# Side-chain swaps in a minibinder against NusG

A helix of the target, the transcription termination/antitermination protein NusG, places a charged glutamate at the rim of an otherwise greasy patch. The binder modelled against that site was a three-helix protein of 74 residues. All structures and outcomes below were predicted by computer, and none was checked by experiment.

Target sequence: MSKAQWYVAHTYSGYENKVKLNIEKNIENRGLQDQILEVRVPMQSVIELKNGVEKLADKKLFPGYVLVHMVMNDETWYVVRNTRGVTGFVGPGSKAVPLTPGEIENLGFGSVSSDSKQERLLIDFSPGDSVTVIGGAWKGTAGIITEINDAKKTVAINVDMFGRSTKVELGFSEIRRI

Starting binder: SERMRIIARLYEEMYRVVDEYFDALEEVGDDEEEIRRLKEEAWDAVMILLMRLRKYGVDMFEVLRRFHEYMEAR

Predicted structure:
């Protein structure tokens, strides 16, 4: 039995979750749980500002695509390909092309810490970015990032206090990019 | 670098496939079978270019993202 790999199924945009459920139903109906192991709609968590309050929102990373962890053979191919809403596998000549380990890692499926959502915010910050302080003693103050310390998980920002610029070190969870 | 020039050229080829697809659609009208055939041909051409781009180290999802961004801009 060949080893399972990750494949990409193309779907109609907006059908990703429905396709996921339909594939899962087909797996159960045909008893293929040992061969089609997992179906995922790739998502990333972003922080949205809604009515002045930070909220975590999940956004589809790749609309129109569903990932399938499966052993590739004629039966598993047929089941996924003929699921309602699937237009085909990614790959030339209707051949499915498995994801490389590097491509899987770039999607964020790898060994990510329990703070992956926080670290994602950290990656988005750069020196020169304008931010608003959302926690701590300087809450409500705006500033510009001057330094980022990945080891401490902090940023240094310059805050204007009564006409004087003051450098303040804050945690990544205490700021929001404007 | 030479690798980056090749990657840029491959993306330009992909964009030409998209442009030719939309041009052909204007001539086909409402023929659903011909529209489906044109979509399949364009998709197959893009998949070949995707494999070439992956050979040069471009992530599959980066290629797909650029393809869809160009499609949506048309």
């Amino acid at each position: 039995m060949s080893k399972a790999q990750w494949y990409v199924a193309h779907t109609y945009s907006g059908y990703e979750n429905k396709v996921k459920l339909n594939i899962e139903k087909n797996i159960e109906n045909r008893g293929l749980q040992d061969q089609i192991l997992e179906v995922r709609v790739p998502m990333q968590s972003v922080i949205e500002l809604k009515n002045g309050v930070e909220k975590l929102a999940d956004k589809k990373l790749f609309p129109g695509y569903v990932l399938v962890h499966m052993v590739m053979n004629d039966e598993t191919w047929y089941v996924v390909r003929n699921t309602r809403g699937v237009t085909g596998f990614v790959g030339p000549g209707s051949k499915a092309v498995p994801l490389t380990p590097g491509e899987i890692e770039n999607l964020g499926f790898g060994s990510v810490s329990s703070d992956s959502k926080q670290e994602r915010l950290l990656i988005d910050f750069s020196p020169g970015d304008s931010v608003t302080v959302i926690g701590g003693a300087w809450k409500g103050t705006a500033g510009i990032i001057t330094e980022i310390n990945d080891a401490k998980k902090t940023v240094a920002i310059n805050v204007d206090m009564f006409g004087r610029s003051t450098k303040v070190e804050l945690g990544f969870s205490e700021i929001r990019r404007i | 670098s030479e690798r980056m020039r090749i990657i840029a050229r491959l993306y330009e080829e992909m964009y030409r496939v998209v442009d030719e697809y939309f041009d052909a659609l204007e001539e086909v009208g409402d023929d659903e079978e011909e529209i489906r055939r044109l979509k399949e041909e364009a998709w197959d051409a893009v998949m070949i270019l995707l494999m070439r781009l992956r050979k040069y180290g471009v992530d599959m999802f980066e290629v797909l993202r650029r393809f869809h961004e160009y499609m949506e801009a048309r």

That glutamate, target E103, met binder R54 and the backbone of binder M60. Helix 2 of the binder lay along the target loop holding V90, P92 and V97, while helix 3 faced target V8, F62, Y65 and L99. Each mutant was built from the running best and compared with it.

## D44->G, M60->Y and F61->Q

Binder D44, in helix 2, grazed target G93. In helix 3, M60 rested on target V90, V97 and L99, and F61 on target V8, F62, L67, L99 and L107.

The mutant underperformed badly in silico, with no reliable placement on the target. A bulky tyrosine, a polar glutamine in a greasy patch or a helix-weakening glycine could each have been responsible.

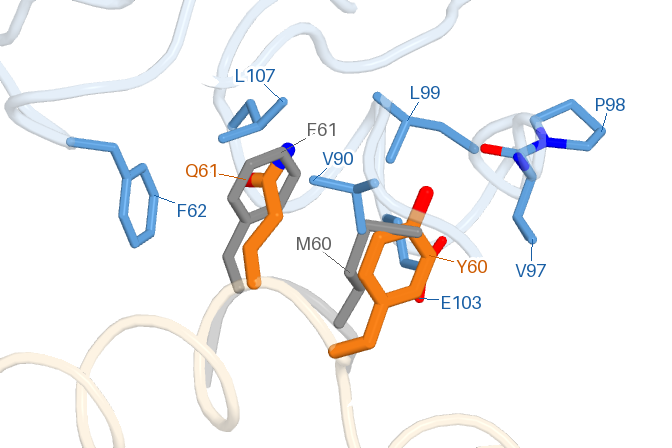
Binder M60->Y and F61->Q near target F62, V90, L99 and L107, with old side chains gray, new ones orange and target residues blue. Dashes in these pictures mark polar contacts in a single prediction; the text follows the consensus of the predictions, so the two can differ.

## W43->T

Binder W43, in helix 2, leaned against target H10 and V90.

This lone swap underperformed by a wide margin and left the binder's position uncertain. A small, branched threonine probably could not cover the surface that the broad indole ring had.

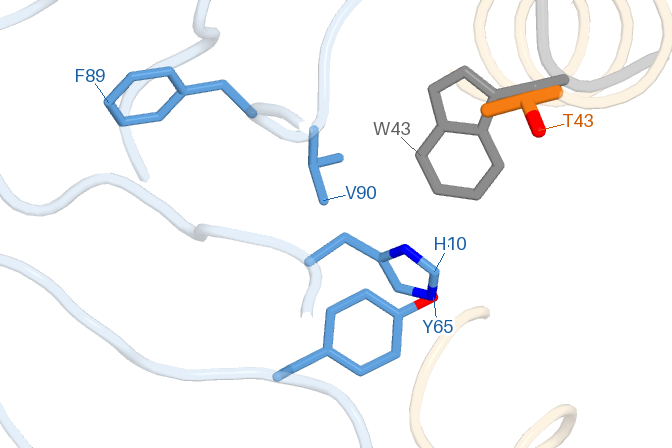
Binder W43->T beside target H10, Y65, F89 and V90.

## R54->Y

From helix 2, binder R54 formed a salt bridge with target E103 and a hydrogen bond to the backbone of target P98.

Heavy underperformance followed, and no trustworthy complex emerged. Tyrosine lacks the positive charge and flexible reach that likely let arginine serve both partners.

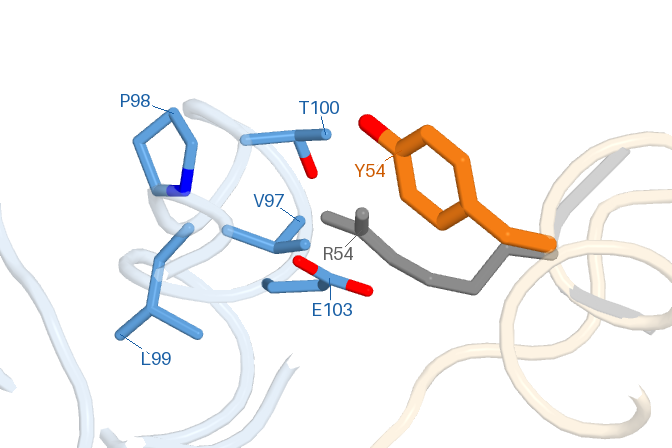
Binder R54->Y near target P98 and E103.

## D44->E and I48->Q

Both helix 2 residues only brushed the target, binder D44 at G93 and binder I48 at P92.

The pair outperformed the start in silico and became the running best. Binder E44 lay against target P92 and hydrogen-bonded to the backbone of G93, while binder Q48 remained marginal. Glutamate's extra carbon plausibly brought the loop within reach, although neither swap was tried alone.

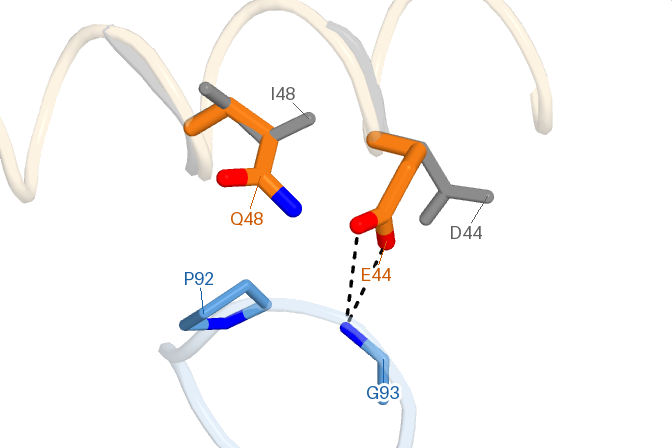
Binder D44->E and I48->Q beside target P92 and G93.

## M60->R

Binder M60 nestled among target V90, V97 and L99, its backbone hydrogen-bonded to target E103.

The mutant severely underperformed, yielding no dependable pose. Even with an acidic residue nearby, burying a charge among nonpolar side chains was probably too costly.

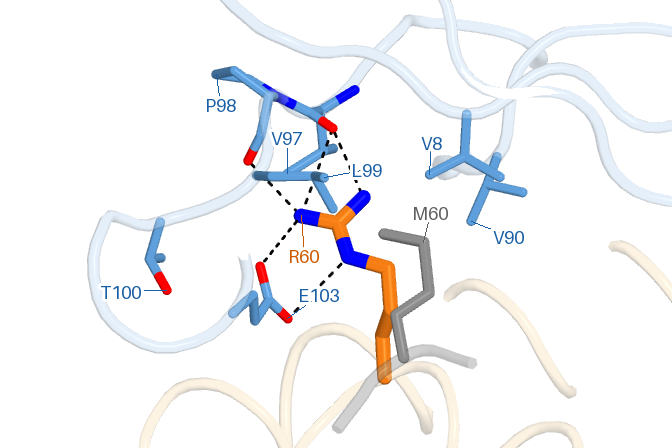
Binder M60->R among target V8, V90, V97, L99 and E103.

## M4->T and R66->E

Neither binder M4 in helix 1 nor R66 in helix 3 had a lasting contact with the target.

Performance in silico was about level, and the swaps were not kept. The new residues also stayed clear of the target, which may explain why even a charge reversal mattered little in this pose.

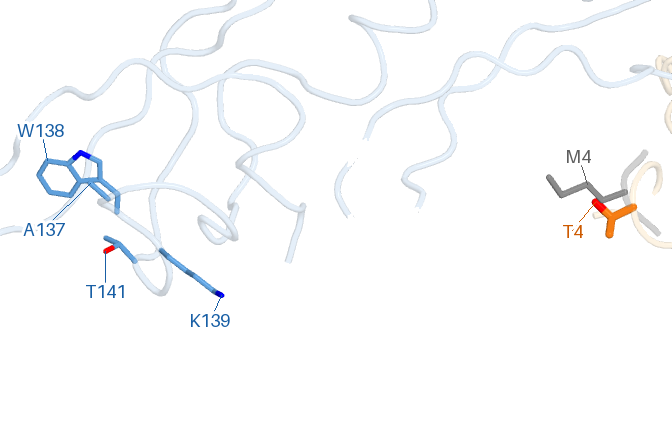
Binder M4->T with target A137, W138, K139 and T141.

## M51->I, D59->H and M60->W

Binder M51, in helix 2, touched target P92 and V97. Binder D59, in the following loop, hydrogen-bonded to target N106 and sat against the like-charged E103. Binder M60 occupied the hollow by target V90, V97 and L99.

This combination underperformed sharply, and the pose moved. I51 kept its predecessor's partners, as did H59, which added target G102. W60, however, left target V90 and V97 for V8, F62 and L67, while binder F61 lost target V8, L67 and L99. The tryptophan may have crowded out its neighbour, though its effect was not isolated.

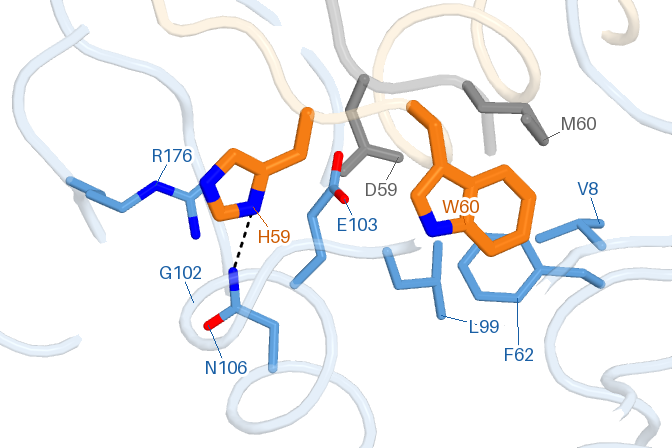
Binder M60->W and D59->H near target V8, F62, L99, E103 and N106.

## E44->N, R54->Y and R66->Y

Binder E44 engaged target P92 and G93, R54 held target P98 and E103, and R66 had no regular partner.

The trio greatly underperformed the running best and could not be placed with confidence. R54->Y had done the same alone, so little could be learned about the other swaps.

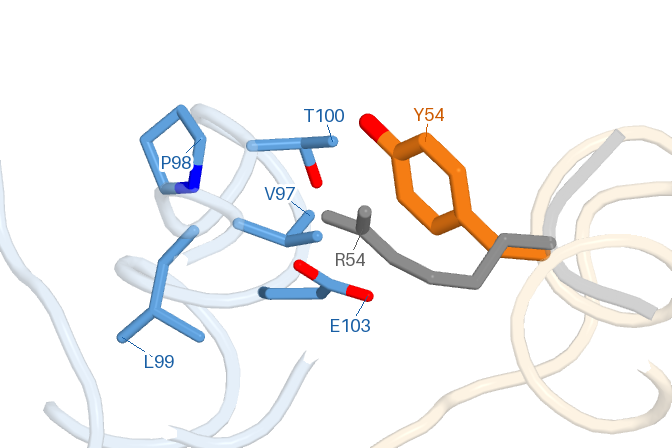
Binder R54->Y alongside target V97, P98, T100 and E103.

## E62->V

Binder E62, in helix 3, made no persistent contact with the target.

In silico this mutant outperformed the running best and replaced it. Binder V62 settled against target L122 and I123, the pose shifted, and salt bridges appeared from binder R3, R65 and R66 to target D150, D124 and D129, respectively. Trading a negative charge for a small nonpolar group probably let this acidic part of NusG approach.

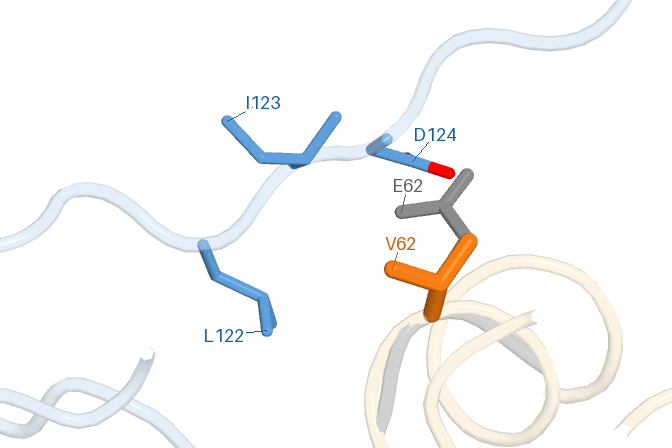
Binder E62->V beside target L122, I123 and D124.

## E44->I and R66->K

Binder E44 still met target P92 and G93. Binder R66 now paired with target D124 and D129, close to the like-charged R177.

The double mutant underperformed. Neither new residue held a steady contact, and binder M47 lost target P92, although binder W43 regained target V90. Isoleucine cannot hydrogen-bond through its side chain, and lysine spans two carboxylates less readily than arginine, so either swap could have contributed.

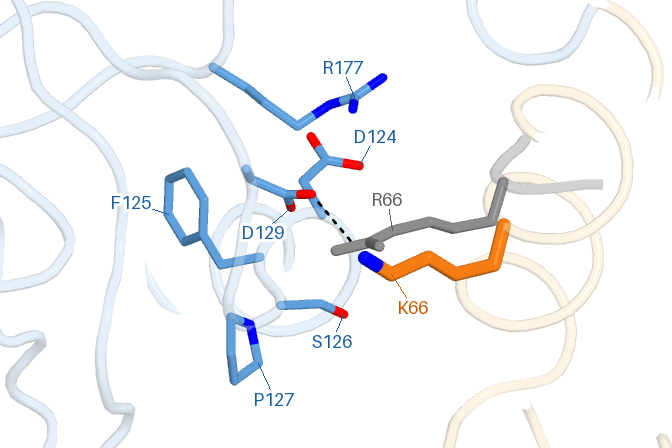
Binder R66->K near target D124, D129 and R177.

## L50->F, F61->L and E69->D

Binder L50, in helix 2, skimmed target V90. Binder F61 filled the patch of target V8, F62, L67, L99, L107 and L122. Further along helix 3, E69 paired with target R177 near the acidic D124.

The mutant roughly tied with the running best and was set aside. F50 stayed peripheral, D69 kept the salt bridge, and binder L61 retained its patch apart from target V8 and L122. New contacts by binder W43 and H68 may have offset losses at binder R3, V62 and R65. An aromatic ring seemed dispensable at binder position 61.

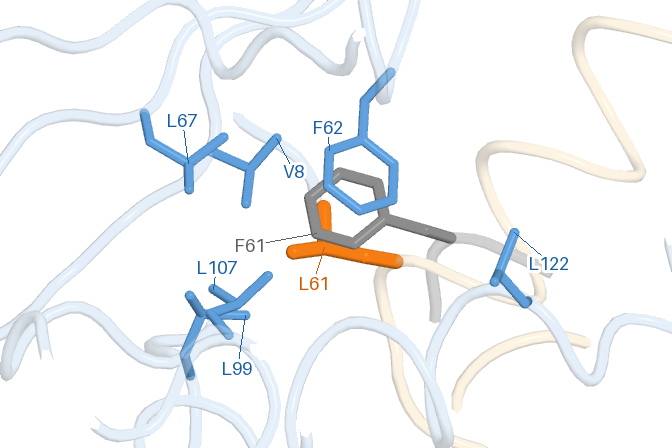
Binder F61->L among target V8, F62, L67, L99, L107 and L122.

## E44->W and H68->Y

Binder E44 lay on target P92 and bonded to the G93 backbone. Binder H68, in helix 3, touched and hydrogen-bonded to target Y65.

Together the swaps underperformed in silico. W44 touched target G93 without the hydrogen bond, and Y68 abandoned target Y65 for S13 and P63. Binder M47, M60 and V62 each lost a contact as well, suggesting that one or both larger rings disturbed the fit.

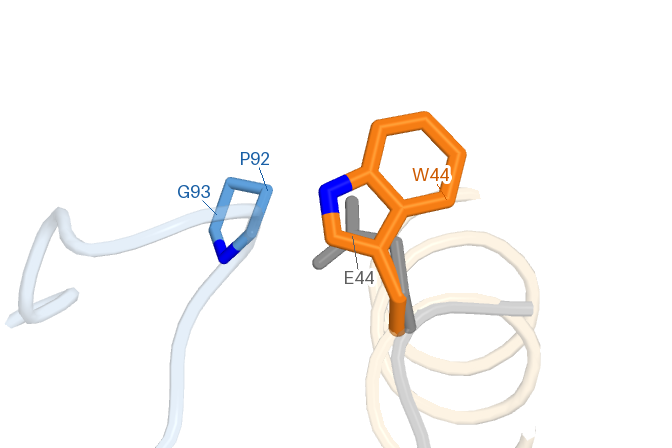
Binder E44->W beside target P92 and G93.

## R54->Y with V62 in place

In the shifted pose, binder R54 still linked target E103 and the P98 backbone.

Once more the swap underperformed drastically, with no credible pose. The contacts gained through E62->V apparently could not make up for this arginine.

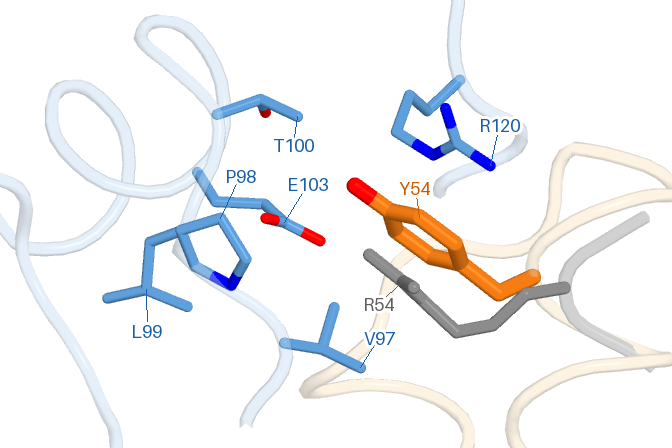
Binder R54->Y near target P98, E103 and R120.

## E33->R, M51->E and F61->V

Binder E33, in helix 2, stood away from the target. Binder M51 rested on target P92 and V97, and F61 spanned the nonpolar patch from target V8 to L122.

This set outperformed the running best in silico and was carried forward. R33 found no partner, E51 kept target P92 and V97, and V61 touched only target F62 and L107. Binder V62 lost target I123, and binder R65 its salt bridge to target D124. These contacts did not explain the gain, and no single swap could be credited.

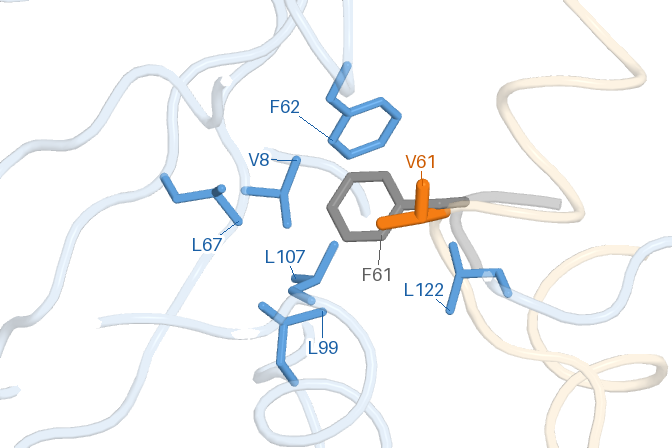
Binder F61->V near target F62, L99 and L107.

## D59->W, R65->A and R66->I

Binder D59 sat against target E103 and hydrogen-bonded to N106. Binder R65 only skirted target L61, L122 and D124, whereas R66 formed salt bridges to target D124 and D129 and bonded to the D124 backbone.

The result was steep underperformance and a displaced pose. W59 lay on target G102, E103 and N106 without the hydrogen bond, and A65 and I66 lost touch with the target. The salt bridges of binder R3 and E69 vanished too. Stripping the arginines probably released the acidic surface, though W59 may have shared the blame.

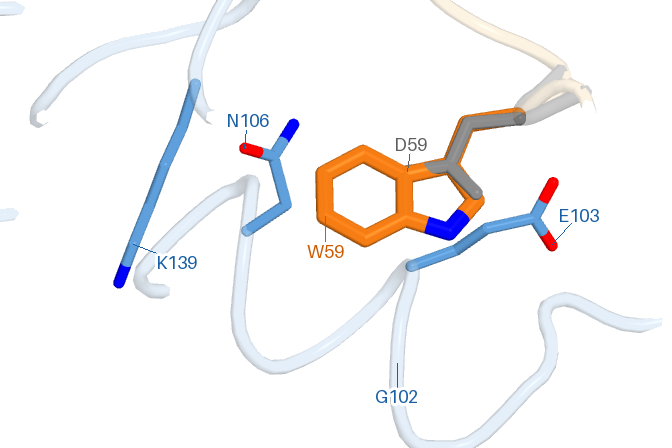
Binder D59->W beside target G102, E103 and N106.

## The resulting design

The best design overall carried E33->R, D44->E, I48->Q, M51->E, F61->V and E62->V. It far outperformed the start in silico, with a confidently predicted interface.

Final binder: SERMRIIARLYEEMYRVVDEYFDALEEVGDDEREIRRLKEEAWEAVMQLLERLRKYGVDMVVVLRRFHEYMEAR

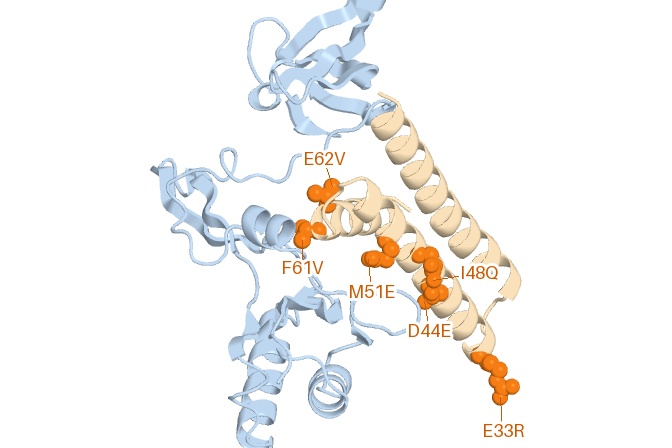
The final complex, with the target pale blue, the binder pale orange and side chains that differ from the start as orange spheres.

## What NusG wants from a binder

The predictions favored a large ring at binder position 43 against target H10, arginine at 54 for target E103 and P98, and a flexible, nonpolar methionine at 60 among target V8, V90 and L99. Single swaps at each were highly damaging. Binder M47 covered target V90 to P92 but was never varied.

A small nonpolar residue was favored over glutamate at binder position 62, beside target D124. Evidence from combined swaps also pointed to glutamate at 44 for the target G93 backbone and, once V62 was present, arginine at 66 for target D124 and D129. Binder position 61 accepted phenylalanine, leucine or valine.

The modelling argued against shrinking binder W43, replacing R54 with tyrosine or putting a positive charge at 60. Less certainly, it disfavored large rings at binder position 60, a polar residue at 61 and the loss of hydrogen bonds at 44, 59 and 66.